Client: The target is a putative NAD(P)H nitroreductase from Gammaproteobacteria: MDALHALHTRSSANLLCEPGPSKLQIDNIVKAGLRACDHRCLRPWRYLIIQGSARDSFGDLMVDVLQARDGAALDEKTKEKVKGKPQRAPTILVVIAKLTPHPSVPEIEQLLSAGASAQMMMTAAYAQGVGAIWRSGGIMFEEGLRQGLGLSENERLIGFIYLGTPKVSKPAPELDPDDFLSAWPAIPD

The starting nanobody, numbered sequentially, is: EVQLQESGGGLVQAGGSLRLSCAASGRTDLIDSTGWFRQAPGKEREFVAEIIFSNGNTYYADSVKGRFTISRDNAKNTVYLQMNSLKPEDTAVYYCAARELFFKEDIYWGQGTQVTVSS

Here is the predicted structure of the unmutated complex.
């Protein structure tokens, strides 16, 4: 697929099914993520892959995290909903920011690089006909989830990229660059 | 599970006021924000207003700014939409919607309440 075409037309696919991406497609996705802009080449990222029965384990982990919250008791319907969330795609990539204290690269720049890595992965999936959606939410900030996924104290979750065969195609919205781009300083005329 | 119940809709003359209520029950601790959407016949559902529970910030569609006010009563698990200076174009079914705290894609919807503004 042409690079500009992929960049201009990429859209998220929230309905995903089997088959999941091939090993070659996953390698291409990860390679794209490794090309994100990165100050001082810190490579402030790493990834986990969750497939097959590991998705059941991930669902169980999420239920356990929410049940362990102070004062929170999950009803059975909520447990089933949460446990089932990883089953919505055959493959999940966990994007992790790997932060290093650095005198000239603030934490925010490392987080932005890890976020750019995730965006590059989304685009590479789309360019290969792989459906992708970047999911997130408050659960990413729960200590139990970080620990259960094996994150160290200097690591942060960026998000979860769900990958699979897309069931529905959605057109990208047409936005006018003039609505977002302005000259500086402002042009009086 | 979260359940939402709208009330307060009805018929009102242009220039009048109504107050909509959205009462939440069940796992209300899972709600990050609550808002209102509306759908006129033959049109797409559109955003009206939203209140963020963590900081109290409010957001409004341009078409309702200055006329509508969203507010929250934490003790009653209820969100209100005060609609003033109503116009015939405000006629729609109004839906309450709550965004889930832990899974950003999860939205709970009420059944809707009809608001009709006569000229």

Consultant: All structures and binding effects here are computed, not measured, and may be mistaken.

Client: The binder's Glu100, in CDR3, has no steady target contact. If I change glutamate 100 to aspartate, does binding go down?

Consultant: No, predicted binding holds about steady. Aspartate makes no lasting contact either, which may explain it. The starting design remains the parent sequence.

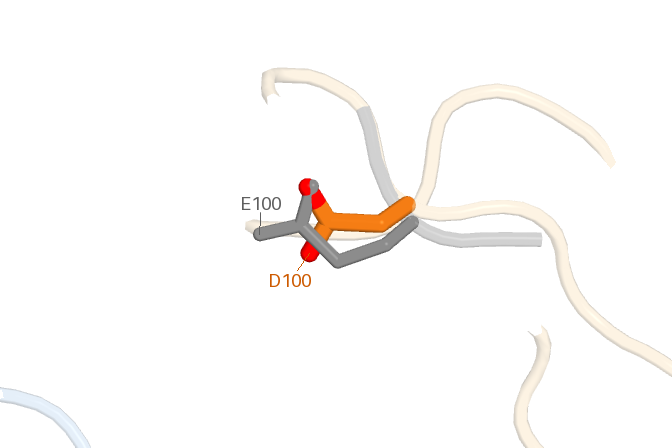
Glutamate 100 to aspartate, with old side chains gray, new ones orange and target residues blue, though none is near enough to draw here. These views use one predicted model apiece and draw its polar contacts as dashes; the description keeps to bonds found in a majority of the models.

Client: In CDR1, Asp29 grazes the target's Arg69, while CDR3's Lys104 makes a backbone hydrogen bond with its Ser136. Will the target be bound less tightly after aspartate 29 to valine and lysine 104 to tyrosine?

Consultant: Yes, less tightly, by prediction. No reliable pose emerges, so contacts cannot explain why.

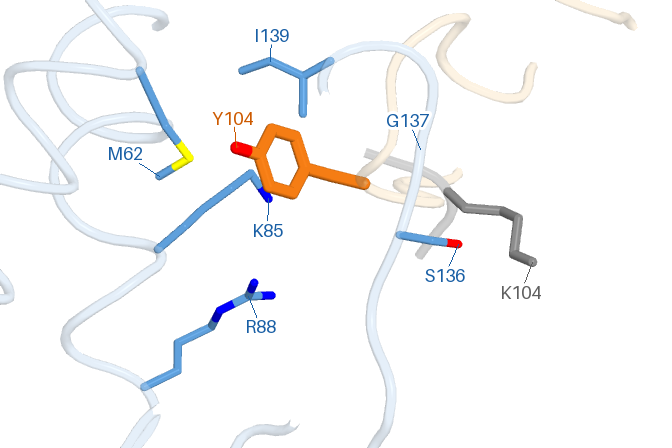
Lysine 104 to tyrosine, overlaid on the parent's pose near target Ser136 and Gly137.

Client: Phe102 lies against the target's Leu66, Arg69, Gly138, Ile139 and Glu142, and Phe103 against its Met62, Leu66, Val82, Lys85 and Ile139. Glu105 pairs with its Lys85, Arg88 and Arg135. Assess phenylalanine 102 to methionine, phenylalanine 103 to tyrosine and glutamate 105 to aspartate together.

Consultant: Likely to lose much affinity. The model cannot place this variant confidently, and three central side chains change at once, so none can be singled out.

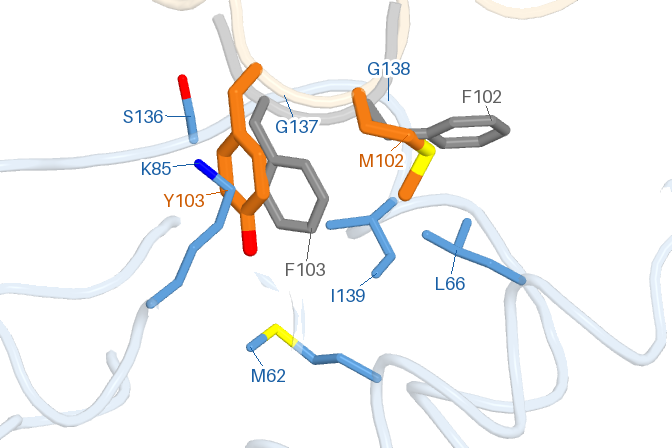
Phenylalanine 102 to methionine and phenylalanine 103 to tyrosine, overlaid on the parent's pose near target Met62, Leu66 and Ile139.

Client: Leu101 bonds through its backbone to the target's Gly138. If I combine leucine 101 to phenylalanine with the earlier aspartate 29 to valine and lysine 104 to tyrosine, does binding go down?

Consultant: No, predicted binding goes up, and this becomes the parent sequence. The pose shifts: Phe101 takes over Phe102's site, Phe102 moves into Phe103's, and Glu100 now reaches the target's Lys85. Val29 meets the target's Leu66 and Leu74, while Tyr104 covers its Ser136 to Gly138. Only Phe101 separates this from the second trial, so its ring probably anchors the new arrangement.

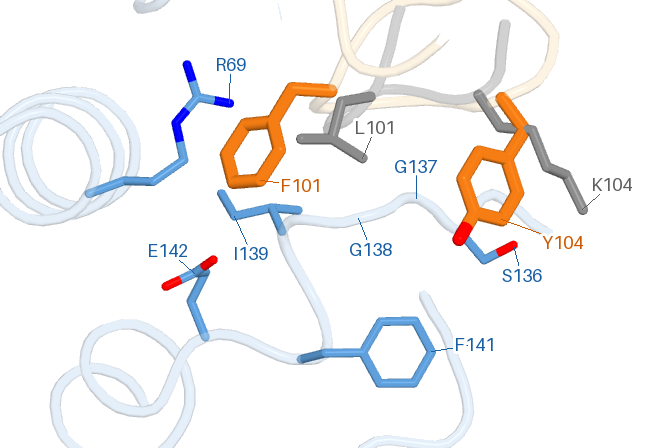
Leucine 101 to phenylalanine and lysine 104 to tyrosine, with target Arg69, Gly138, Ile139 and Glu142.

Client: Phe103 now rests on the target's Lys85, Arg135 and Tyr162. Will the target be bound less tightly after phenylalanine 103 to tyrosine?

Consultant: No, more tightly in the model, so the replacement is carried forward. Tyr103 hydrogen-bonds to the target's Tyr162 and adds contact with its Met62, Ser136 and Phe160. The hydroxyl plausibly secures the ring in this partly polar site.

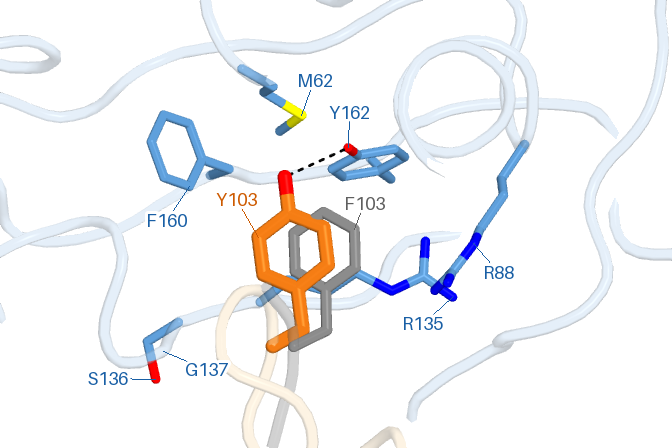
Phenylalanine 103 to tyrosine, with target Met62, Arg135, Phe160 and Tyr162.

Client: Glu100 pairs with the target's Lys85, and Phe102 sits among its Met62, Leu66, Val82, Lys85 and Ile139. Is affinity likely to rise or fall with glutamate 100 to alanine and phenylalanine 102 to leucine?

Consultant: Likely to fall. Alanine forfeits the salt bridge and leucine no longer reaches Met62. Either loss could be responsible.

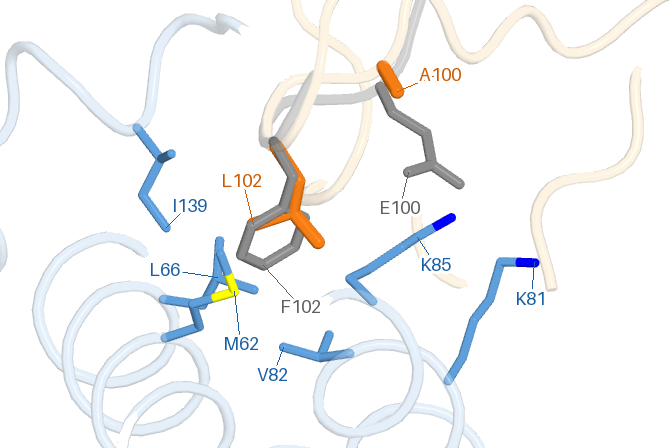
Glutamate 100 to alanine and phenylalanine 102 to leucine, with target Met62, Leu66 and Lys85.

Client: Phe102 fills that mostly hydrophobic pocket, and Tyr104 covers the target's Ser136 to Gly138. If I introduce phenylalanine 102 to tryptophan and tyrosine 104 to valine, does binding go down?

Consultant: Yes, predicted binding drops sharply. Tryptophan loses Leu66, and valine keeps only the backbone bond to Ser136. One may be too bulky, the other too small.

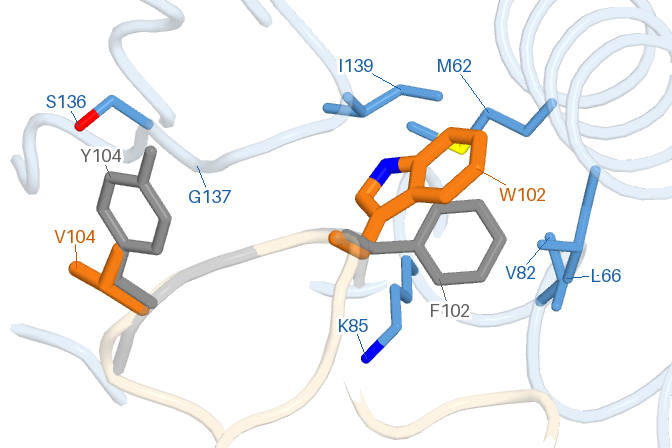
Phenylalanine 102 to tryptophan and tyrosine 104 to valine, with target Leu66, Ser136 and Gly137.

Client: CDR1's Asp32 pairs with the target's Arg69, while Tyr103 and Tyr104 bond to its Tyr162 and Ser136 respectively. Will binding weaken after aspartate 32 to tyrosine, tyrosine 103 to phenylalanine and tyrosine 104 to proline?

Consultant: Yes, the prediction is far weaker. Tyr32 touches the target's Gly138, but all three polar links disappear: the charge and hydroxyl are gone, and proline has no backbone NH to donate. Each may contribute.

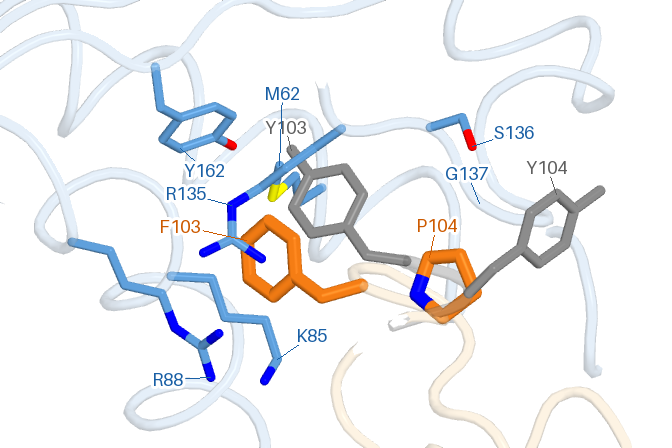
Tyrosine 103 to phenylalanine and tyrosine 104 to proline, with target Arg135, Ser136 and Tyr162.

Client: Phe102 occupies the pocket by the target's Met62, and Glu105 pairs with its Arg88 and Arg135. Assess phenylalanine 102 to methionine with glutamate 105 to aspartate.

Consultant: Likely to gain affinity, giving a new parent sequence. Met102 touches the same residues, Asp105 keeps the Arg135 bridge, and Tyr104 gains a hydrogen bond to the target's Gly138 backbone. Flexible methionine may let the loop settle, though neither replacement is isolated. Both featured in the third trial, before the pose shifted, so context appears to matter.

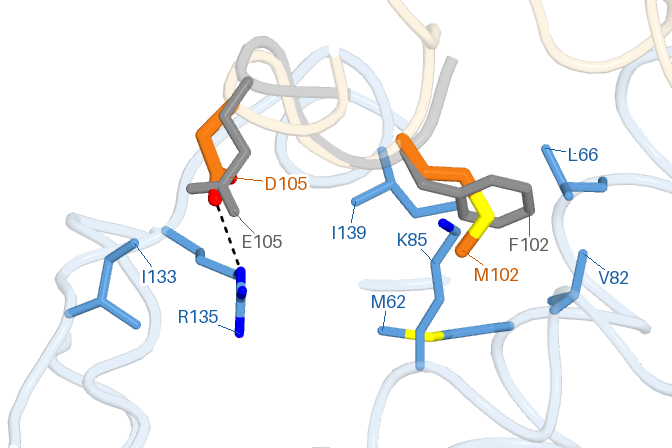
Phenylalanine 102 to methionine and glutamate 105 to aspartate, with target Met62, Val82 and Arg135.

Client: Met102 now holds that pocket, and Tyr104 lies over the target's Gly137 and Gly138. If I try methionine 102 to tyrosine and tyrosine 104 to threonine, does binding go down?

Consultant: Yes, it drops in the model. Tyr102 keeps the pocket contacts and bonds to the target's Met62 backbone, but Thr104 retains only the Ser136 bond. Uncovering the glycines may outweigh that gain.

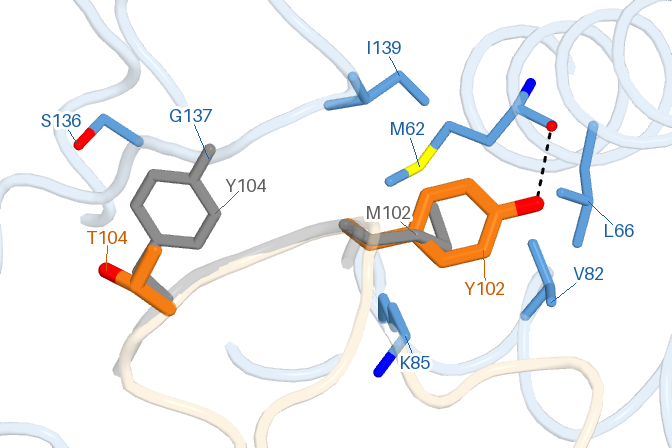
Methionine 102 to tyrosine and tyrosine 104 to threonine, with target Met62, Ser136 and Gly137.

Client: Glu100 bridges the target's Lys81 and Lys85, and Phe101 nestles against its Leu66, Arg69, Gly138, Ile139 and Glu142. Will the target be bound less tightly after glutamate 100 to alanine and phenylalanine 101 to leucine?

Consultant: Yes, much less tightly, by prediction, with no dependable pose. Removing both the charge and the ring presumably costs too much.

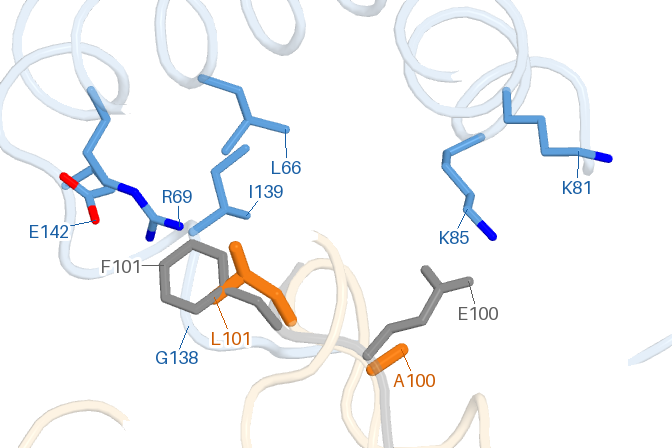
Glutamate 100 to alanine and phenylalanine 101 to leucine, with target Arg69, Lys81, Lys85 and Ile139.

Client: Phe101 has those same neighbors, and CDR3's Tyr108 hydrogen-bonds to the target's Lys81. Is phenylalanine 101 to serine with tyrosine 108 to alanine likely to gain or lose affinity?

Consultant: Likely to lose a great deal, and the placement is again uncertain. That fits a need for the ring at 101, although losing Tyr108 could also matter.

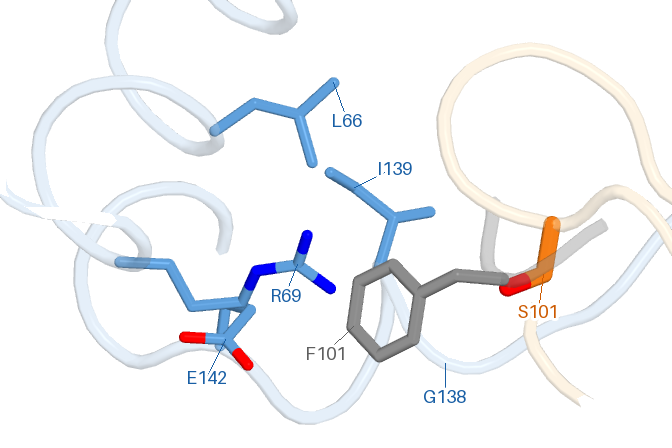
Phenylalanine 101 to serine, overlaid on the parent's pose near target Leu66, Arg69 and Ile139.

Client: Tyr103 contacts the target's Met62, Lys85, Arg135 and Phe160 and bonds to its Tyr162. If I introduce tyrosine 103 to isoleucine, does binding go down?

Consultant: Yes, predicted binding falls steeply. Isoleucine touches the target's Arg135, Ile139 and Phe160 but misses Tyr162, and the binder's Tyr104 loses its Ser136 bond. A short, branched side chain seems to unseat its neighbor too.

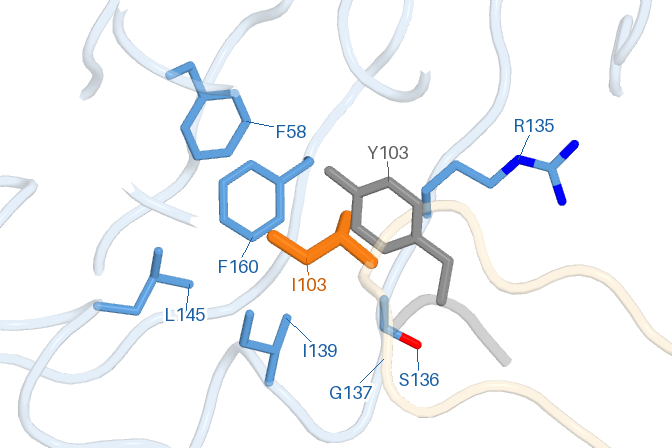
Tyrosine 103 to isoleucine, with target Arg135, Ile139 and Phe160.

Client: Met102, Tyr103 and Tyr104 engage the target's Met62 pocket, Tyr162 and glycine loop respectively. Will binding weaken after methionine 102 to leucine, tyrosine 103 to valine and tyrosine 104 to leucine?

Consultant: Yes, it is expected to weaken greatly, and no convincing pose appears. Hydrophobicity alone probably cannot replace the tyrosines' rings and hydroxyls.

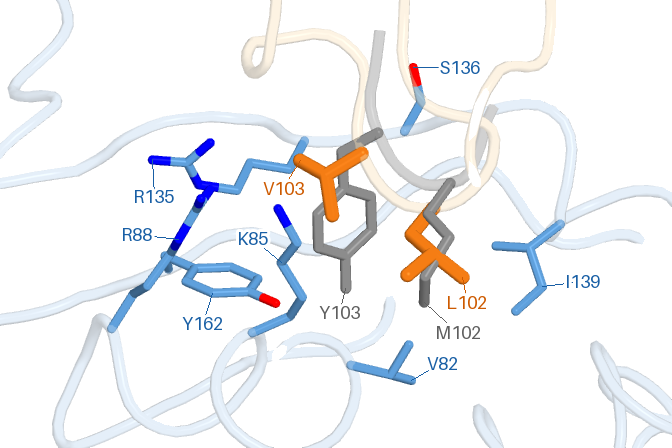
Methionine 102 to leucine and tyrosine 103 to valine, with target Val82, Arg135 and Tyr162.

Client: Tyr104 covers the target's Gly137 and Gly138 and bonds to the Ser136 and Gly138 backbones. Assess tyrosine 104 to histidine.

Consultant: Likely to lose affinity. Histidine preserves both hydrogen bonds but no longer lies against Gly138. Glycines leave the backbone exposed, and a broader ring probably covers it better.

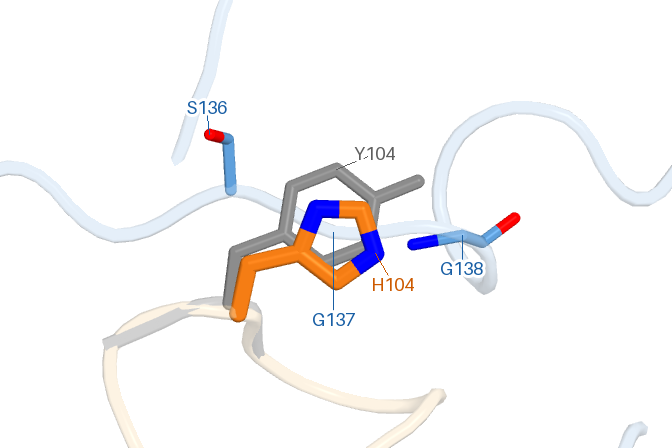
Tyrosine 104 to histidine, with target Ser136, Gly137 and Gly138.

Client: Glu100 pairs with the target's Lys81 and Lys85, and Asp105 with its Arg135. If I introduce glutamate 100 to leucine and aspartate 105 to serine, does binding go down?

Consultant: Yes, predicted binding drops heavily. Leucine only brushes Lys85, and serine offers Arg135 a hydrogen bond instead of a salt bridge. This basic surface likely needs opposing charges.

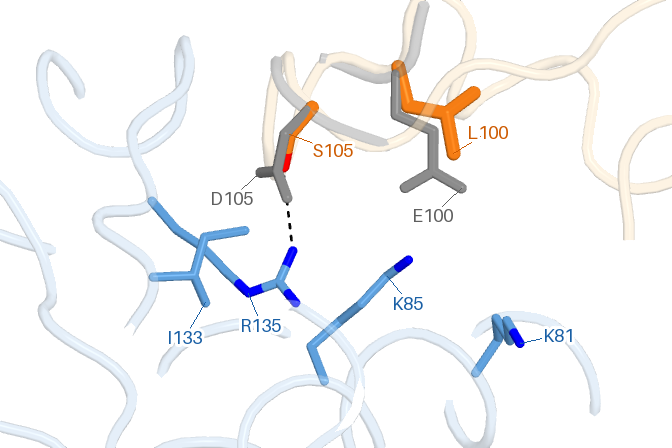
Glutamate 100 to leucine and aspartate 105 to serine, with target Lys81, Lys85 and Arg135.

Client: Which design comes out best?

Consultant: The ninth trial's, predicted to bind far better than the start through a confidently modelled interface. It carries Val29, Phe101, Met102, Tyr103, Tyr104 and Asp105: EVQLQESGGGLVQAGGSLRLSCAASGRTVLIDSTGWFRQAPGKEREFVAEIIFSNGNTYYADSVKGRFTISRDNAKNTVYLQMNSLKPEDTAVYYCAAREFMYYDDIYWGQGTQVTVSS

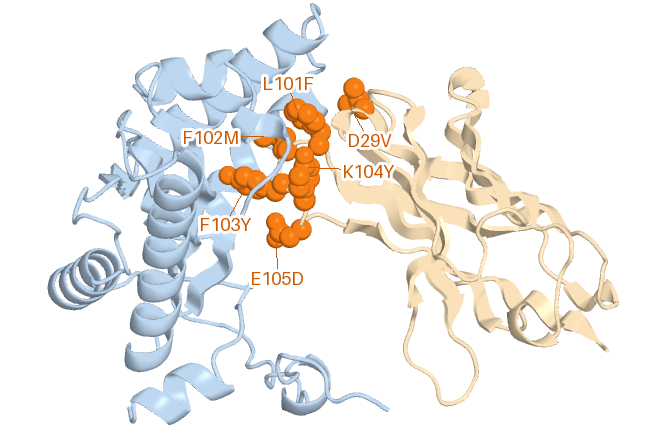
The final complex, target pale blue and binder pale orange, with changed side chains as orange spheres.

Client: What does this target want from a binder?

Consultant: The predictions favor a hydrophobic, aromatic CDR3 core flanked by acids. Binder position 101 suits phenylalanine, against the target's Leu66, Arg69 and Ile139, and 102 suits methionine, among its Met62, Leu66 and Val82. Tyrosine is favored at 103, bonding to the target's Tyr162, and at 104, covering its glycines while keeping the backbone bond to Ser136. The binder's Glu100, Asp105 and Asp106 complement the target's Lys81, Lys85, Arg88 and Arg135, with CDR1's Arg27 and Leu30 supporting around Thr78.

The predictions argue against shrinking the rings at 103 or 104. On evidence from combined replacements, they also disfavor a smaller residue at 101, tryptophan at 102, proline at 104 and neutralizing the acids at 100 and 105.